Mutating a minibinder against FtsZ

The target is the cell division protein FtsZ from Prevotellaceae, in a sequence that may cover just one domain: MKGNIKQGQELEALINQITSIPMTVAIKEEDLDYLHQAKAILKRRIHSFPKDDEPRVDSVIRELEDFGNIDYSQYDRIVIQIVTSSAYPLMMNELNRLVSLIDGKFSQAGVLWGIGTDNKLGDKILLQLVCSCQE

The starting design is a minibinder of 67 residues: NEGKGMNKALREHIEIAEEIEEEIEEAKEEGDEEEVERLKKEYEETIEEGVRATNRRFRRYFKERDQ

Computed backbone of the complex, before any changes:
């Protein structure tokens, strides 16, 4: 299945991708050390792609909700990195909706947050989600 | 359910930040640009602290579990 991450070189590339993004609150490489012991790792990388005049965050939420073939209940540790441009920064109503979604969808998991900046995004949101379990 | 409360600090800080947003709008209407800038910095610091607090809880919680 696309999004599954194997131990070794693929995982190292994922960790480097996340930690290389400038973040106002940083995820450090050591925060991700536990992934080397994970039994399963699933990655999602979502750019906002709004339909019509909807808010950009709606498209991200819809993609997370519409992908119902994945059973997220097995994952007990979640990393979520939200990236926007300086010109179109993440707004609090957007963050609040994402936190509510994560609380609902991953009610049994611990969550580690990163908030970063990439000025190549224009007005888009990039959301990176890394789900893992030890058993 | 121990994972369920891990976003509590972030939720609380979002609520505070929403109140600061209201104060920013009031300061703008009064034309107090120095207060607007002060409040914008407080807003950003509030969210950063909420994320930091949430991440500290994650680190502490799993450090104990991973031993």
């Amino acid at each position: 299945m696309k999004g599954n991450i194997k131990q070794g070189q693929e995982l190292e590339a994922l960790i480097n991708q996340i930690t290389s993004i400038p973040m106002t609150v940083a995820i450090k490489e050591e925060d991700l050390d536990y992934l080397h012991q994970a039994k399963a790792i699933l990655k999602r990388r979502i750019h906002s792609f709004p339909k019509d005049d909807e808010p950009r965050v709606d498209s991200v939420i819809r993609e997370l909700e519409d992908f119902g073939n994945i059973d997220y209940s097995q994952y007990d540790r979640i990393v979520i990195q939200i990236v926007t441009s300086s010109a179109y920064p993440l707004m609090m109503n957007e963050l609040n909706r994402l936190v509510s979604l994560i609380d609902g969808k991953f009610s049994q998991a611990g969550v580690l947050w990163g908030i970063g900046t990439d000025n190549k995004l224009g007005d888009k949101i990039l959301l990176q989600l890394v789900c893992s379990c030890q058993e | 359910n121990e994972g369920k409360g891990m976003n509590k600090a972030l939720r609380e800080h979002i609520e505070i930040a929403e109140e600061i947003e209201e104060e920013i709008e009031e300061a703008k209407e009064e034309g107090d640009e120095e207060e607007v800038e002060r409040l914008k910095k407080e807003y950003e610091e509030t969210i950063e602290e909420g994320v930091r607090a949430t991440n500290r809880r994650f680190r502490r919680y799993f450090k104990e579990r991973d031993q």

The binder lays two helices across a site built from target helices, strands and loops. Its first helix brings Leu10 and Ile14 to a nonpolar patch formed by the target's Met92, Leu95, Val99 and Trp113. Its second runs along the target strand from Gly110 to Ile115 and reaches the charged Asp31 and Arg77 nearby.

All structures here are predictions, and the verdicts on binding are computed from them rather than measured. Each variant mutates the current lead, initially the starting design, and is compared with it.

The first variant changes glycine 3 to glutamine and phenylalanine 58 to tyrosine, and is predicted to bind about as tightly as the start. Position 3, in the binder's opening loop, only grazes the target either way. On the second helix, Tyr58 keeps its ring against the target's Gly110, Val111 and Leu112, but trades packing on Tyr34 and Arg77 for a hydrogen bond to Arg77. Neither mutation is kept.

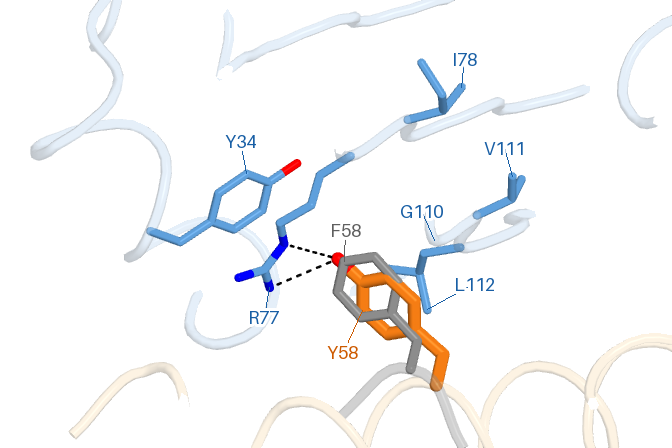
Phenylalanine 58 to tyrosine, with the old side chain gray, the new one orange, and target residues including Tyr34, Arg77 and Leu112 blue. Each close-up shows one of several predicted models, with close polar atoms joined by dashes; the description keeps to bonds found in a majority of the models.

Changing arginine 11 to lysine leaves the prediction about level. Both side chains reach from the first helix to form a salt bridge with the target's Asp103, which suggests that either positive charge serves. Arg11 stays.

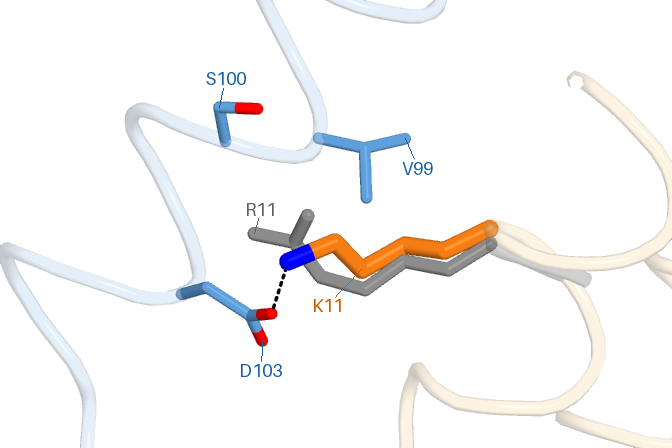
Arginine 11 to lysine, beside the target's Val99, Ser100 and Asp103.

Next come glutamate 18 to serine and arginine 59 to lysine, and the pair is predicted to bind more tightly. Position 18 makes little contact before or after, and Lys59 preserves arginine's packing and salt bridge with the target's Asp31. Elsewhere, the binder's Glu21 gains a hydrogen bond to the backbone of target Met92, while its Arg11 stops packing against target Asp103. Neither mutation can be credited alone, and both enter the current lead.

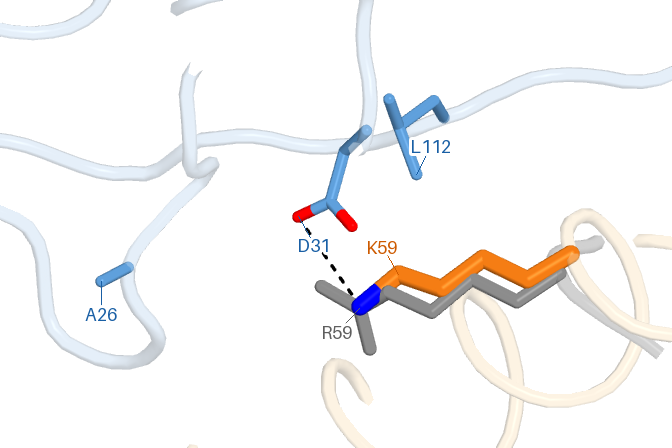
Arginine 59 to lysine, with the target's Ala26, Asp31 and Leu112.

Mutating asparagine 7 to tyrosine puts the design far behind in the prediction. From the opening loop, Asn7 hydrogen bonds to the target's Asp103 and Trp113. Tyrosine lies against both, and against Ile102 and Val111, but makes neither bond. Extra contact seems a poor substitute for well-placed polar groups here.

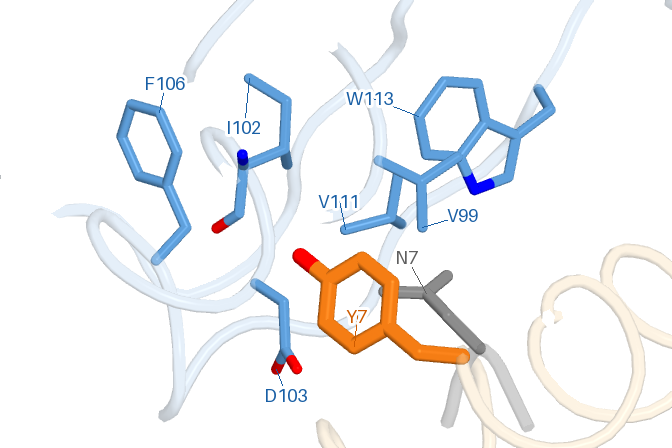
Asparagine 7 to tyrosine, among target residues including Ile102, Asp103 and Trp113.

Tried alone, phenylalanine 58 to tyrosine is predicted to bind more weakly. The ring again gives up packing on the target's Tyr34 and Arg77 for a hydrogen bond to Arg77, apparently an unfavorable trade. The first variant also carried Gln3 and came from a different lead, so the reason it held level is unclear.

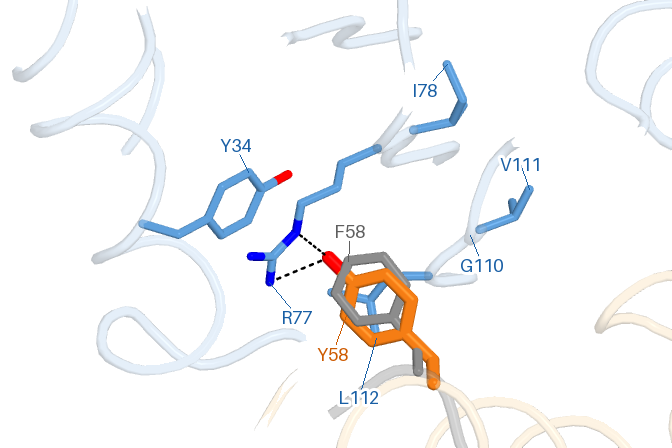
Phenylalanine 58 to tyrosine, near the target's Tyr34, Arg77 and Gly110.

A variant combining asparagine 7 to histidine with asparagine 55 to methionine comes out roughly even in the prediction. Histidine, whose ring can donate and accept hydrogen bonds, retains those to the target's Asp103 and Trp113, supporting the idea that they matter. On the second helix, Met55 loses asparagine's bond to the target's Trp113 backbone and rests against Val25 and Leu112. The mutations could be offsetting each other, and neither is kept.

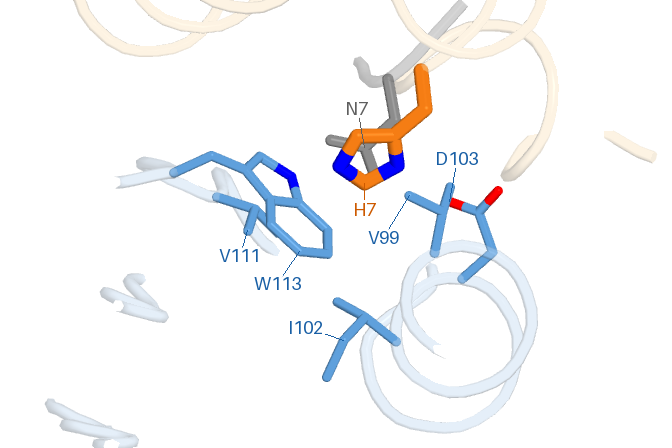
Asparagine 7 to histidine, with target residues including Val99, Asp103 and Trp113.

With isoleucine 14 to aspartate, predicted binding is weaker. Ile14 nestles among the target's Met92, Leu95, Asn96 and Val99. Aspartate still touches Met92 and hydrogen bonds to Asn96, but leaves Leu95 and Val99. The whole binder shifts, and its Asn7 and Leu10 lose their hold on target Trp113. A charge probably sits poorly on this greasy patch.

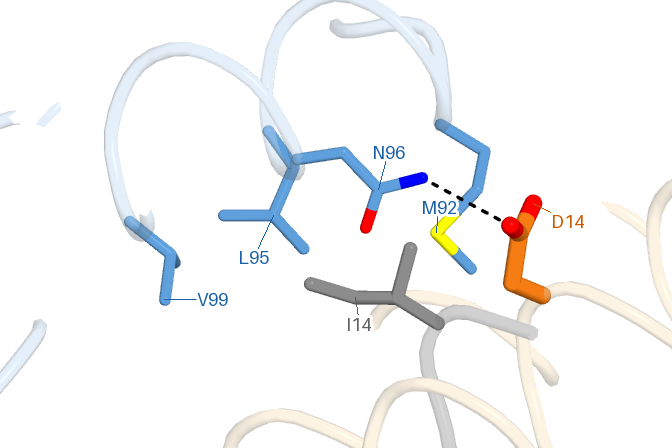
Isoleucine 14 to aspartate, facing the target's Met92, Leu95, Asn96 and Val99.

Pairing arginine 52 to phenylalanine with phenylalanine 58 to methionine makes little difference to predicted binding. Position 52 leans on the target's Val25 either way. Met58 holds only the target's Gly110 and Val111, but the binder's Phe62 picks up target Tyr34 and Leu112, which may compensate. The current lead is unchanged.

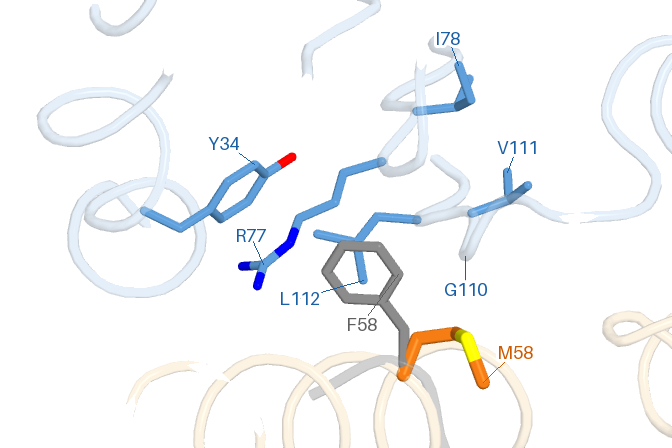
Phenylalanine 58 to methionine, near the target's Tyr34, Gly110, Val111 and Leu112.

Alanine 17 to valine, together with phenylalanine 58 to isoleucine, comes out behind in the prediction. Val17 touches the target's Met92 as alanine does, while Ile58 lacks the ring's reach to target Tyr34, Arg77 and Leu112. The binder's Asn7 and Leu10 also stop packing against target Trp113. Either mutation could be responsible.

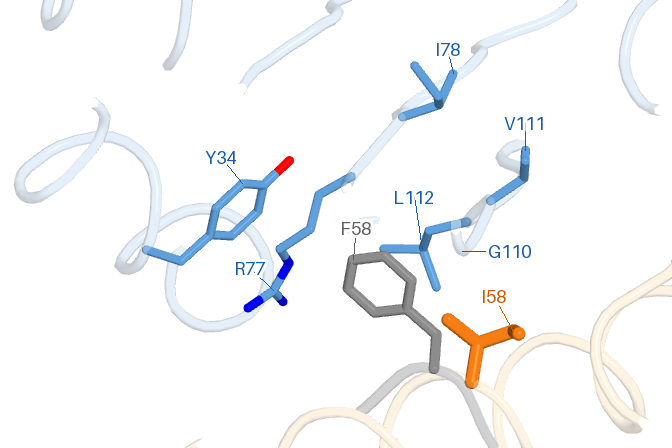
Phenylalanine 58 to isoleucine, with target residues including Tyr34, Arg77 and Val111.

Changing phenylalanine 58 to glutamate is predicted to make binding much weaker. Glutamate hydrogen bonds to the backbone of the target's Val111 but lets go of Tyr34, Arg77 and Leu112. The binder's Phe62 moves onto target Tyr34 without rescuing it. The likely cost is a missing ring plus a partly buried charge, which finds no salt bridge with target Arg77.

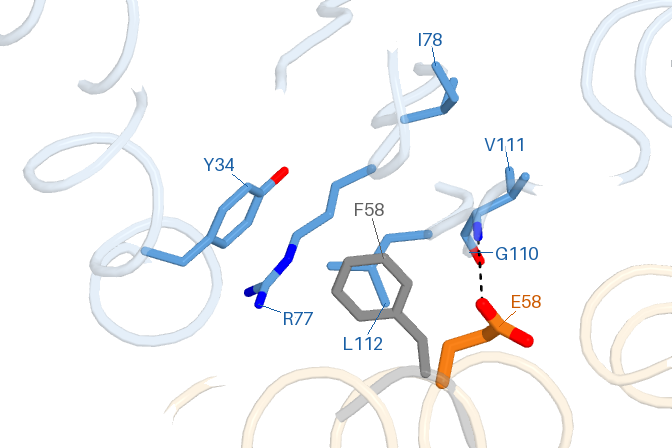
Phenylalanine 58 to glutamate, beside the target's Tyr34, Arg77, Gly110 and Val111.

The variant taking isoleucine 47 to tyrosine falls behind in the prediction. From the second helix, Ile47 contacts the target's Met92, and tyrosine adds Leu95 and Ile115, while the binder's Ile14 loses target Val99. The larger ring may crowd its neighbors, but the contacts do not clearly explain the result.

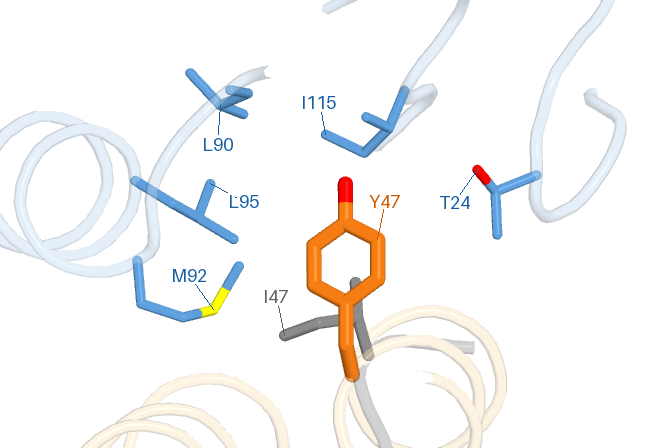
Isoleucine 47 to tyrosine, among target residues including Met92, Leu95 and Ile115.

With phenylalanine 62 to alanine, the design comes out ahead in the prediction. Near the end of the second helix, Phe62 lies against the target's Arg77 and Gly110, whereas alanine hardly reaches Arg77. The binder's Tyr61 now hydrogen bonds to the backbone of target Asp76, and its Arg11 gains packing and a hydrogen bond with target Ser100. Removing the ring may let other residues settle more favorably. Ala62 joins Ser18 and Lys59 in the current lead.

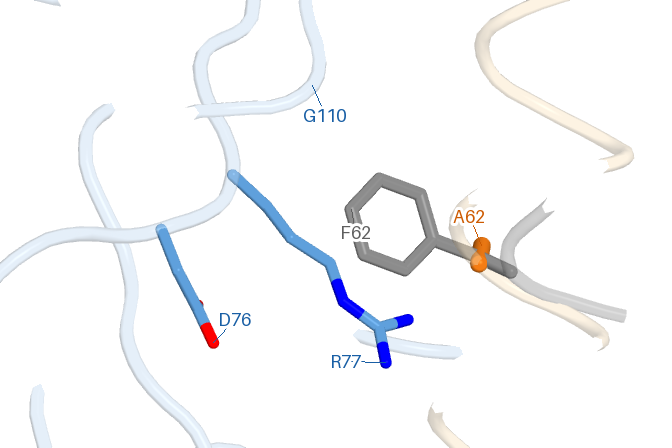
Phenylalanine 62 to alanine, next to the target's Asp76, Arg77 and Gly110.

On this lead, phenylalanine 58 to glutamate is again predicted to bind far more weakly. Packing against the target's Tyr34, Arg77 and Leu112 disappears as before, and the binder's Tyr61 loses its contacts with target Asp76 and Gly110. The penalty holds with or without a ring at binder position 62.

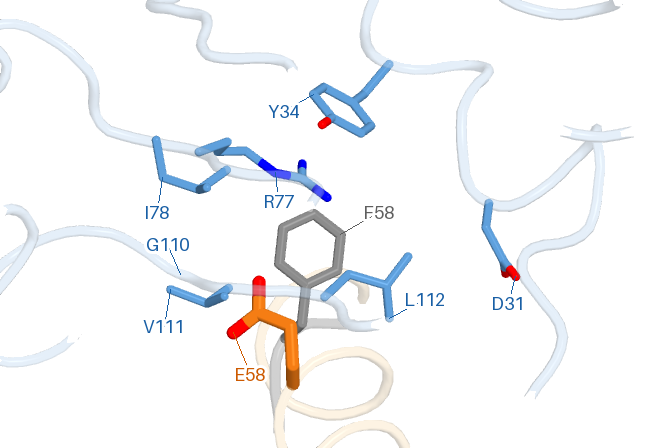
Phenylalanine 58 to glutamate, with target residues including Asp31, Tyr34 and Arg77.

Turning leucine 10 to lysine leaves the variant far behind in the prediction. Leu10 sits against the target's Val99 and Trp113, a nonpolar surface where a charge would probably be costly. The variant cannot be placed reliably on the target, so its contacts are unknown.

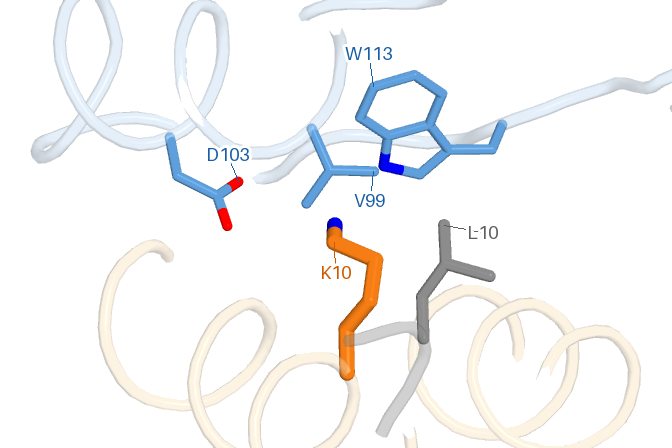
Leucine 10 to lysine, with the target's Val99, Asp103 and Trp113.

After lysine 59 to tyrosine, predicted binding is about the same. The salt bridge with the target's Asp31 gives way to a hydrogen bond, plus packing against Asp31 and Leu112. A positive charge seems optional here, and the lead keeps Lys59.

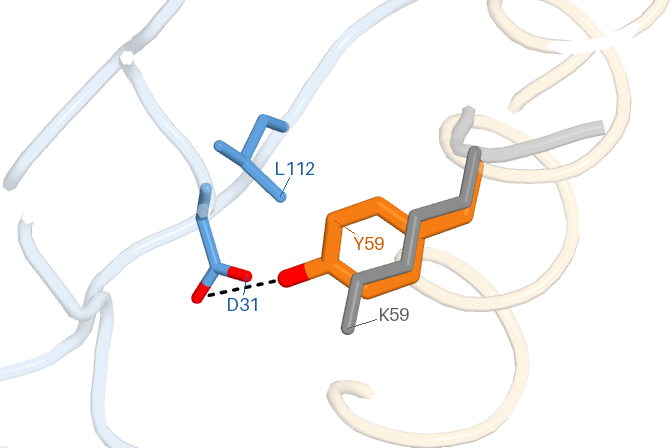
Lysine 59 to tyrosine, beside the target's Asp31 and Leu112.

Combining isoleucine 14 to histidine with asparagine 55 to isoleucine gives much weaker predicted binding. No dependable bound arrangement emerges, leaving only chemistry to go on. Histidine would bring a polar ring to the target's Leu95 and Val99, and an isoleucine side chain cannot hydrogen bond to the target's Trp113 backbone. The two effects cannot be separated.

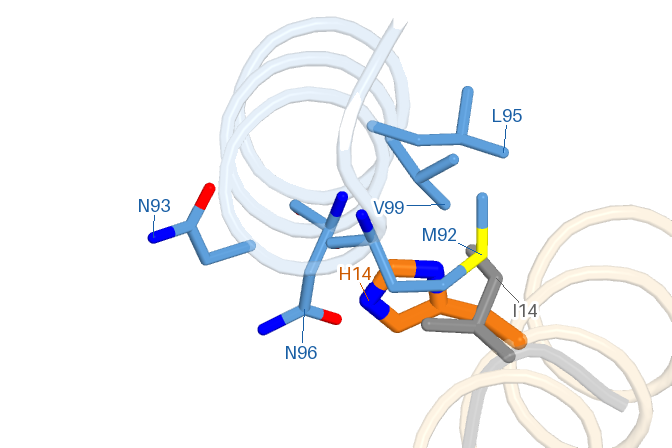
Isoleucine 14 to histidine, with the variant laid onto the earlier design's pose near the target's Met92, Leu95, Asn96 and Val99.

Mutating isoleucine 14 to leucine yields a design predicted to bind more weakly. Leucine keeps the target's Leu95 and Asn96 but misses Met92 and Val99, and the binder's Ala17 and Glu21 also come away from target Met92. These side chains differ only in branching, so shape appears to matter as well as greasiness.

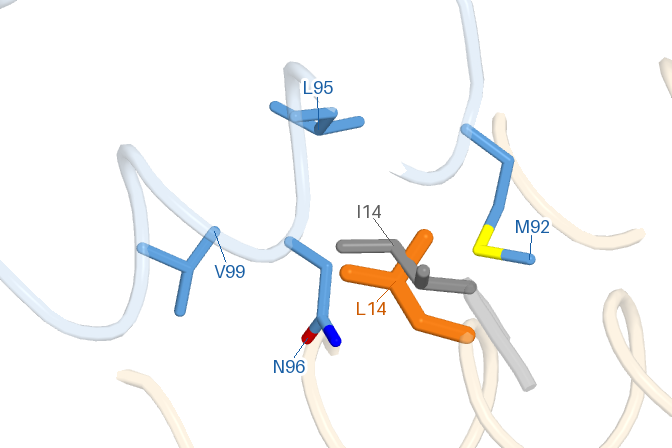
Isoleucine 14 to leucine, facing the target's Met92, Leu95, Asn96 and Val99.

The change of isoleucine 47 to alanine comes out behind in the prediction. Alanine still touches the target's Met92, but the binder's Glu21 loses its bond to that residue's backbone, and its Arg11 leaves target Ser100. Since tyrosine also trails, a medium-sized side chain may fit best.

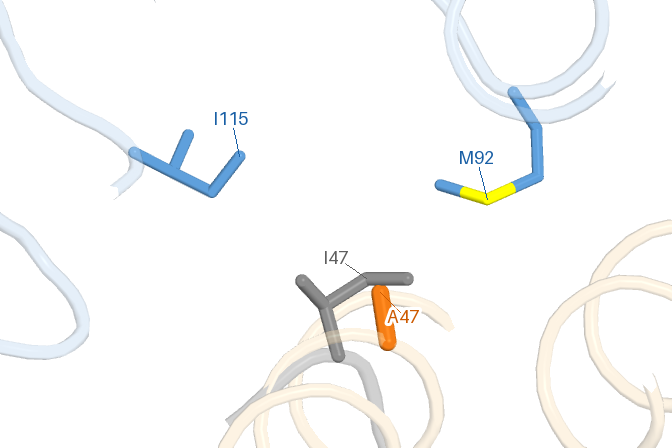
Isoleucine 47 to alanine, near the target's Met92 and Ile115.

The best design overall carries glutamate 18 to serine, arginine 59 to lysine and phenylalanine 62 to alanine. It is predicted to bind far more tightly than the start, with a confidently modelled interface.

Its sequence is: NEGKGMNKALREHIEIASEIEEEIEEAKEEGDEEEVERLKKEYEETIEEGVRATNRRFKRYAKERDQ

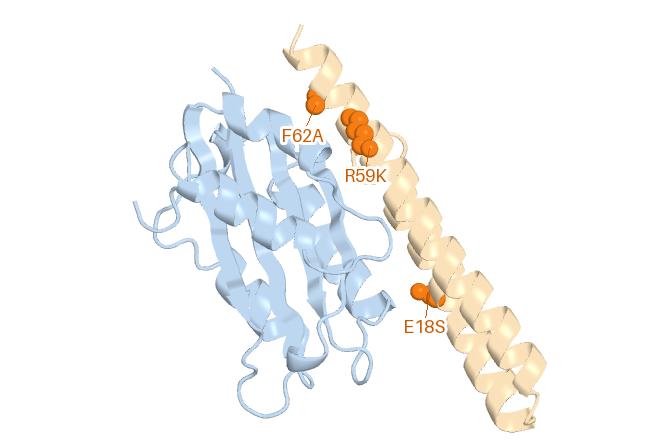
The final complex, with the target pale blue, the binder pale orange and the side chains that differ from the start as orange spheres.

Against this target, the predictions favor well-fitted nonpolar side chains on the patch around Met92, Val99 and Trp113: leucine at binder position 10 and isoleucine at 14 and 47. They also favor phenylalanine at 58, spanning the target's Tyr34, Arg77 and neighboring strand. The changes to avoid are charges at 10, 14 or 58, different branching at 14, and a much larger or smaller residue at 47.

Around that core, the predictions favor a residue at binder position 7 that hydrogen bonds to the target's Asp103 and Trp113, as asparagine and histidine do and tyrosine does not. Either arginine or lysine suits position 11, and 59 accepts a charged or neutral partner for target Asp31. At 62 they prefer alanine to phenylalanine, which may leave room for the binder's Tyr61 to reach the target's backbone.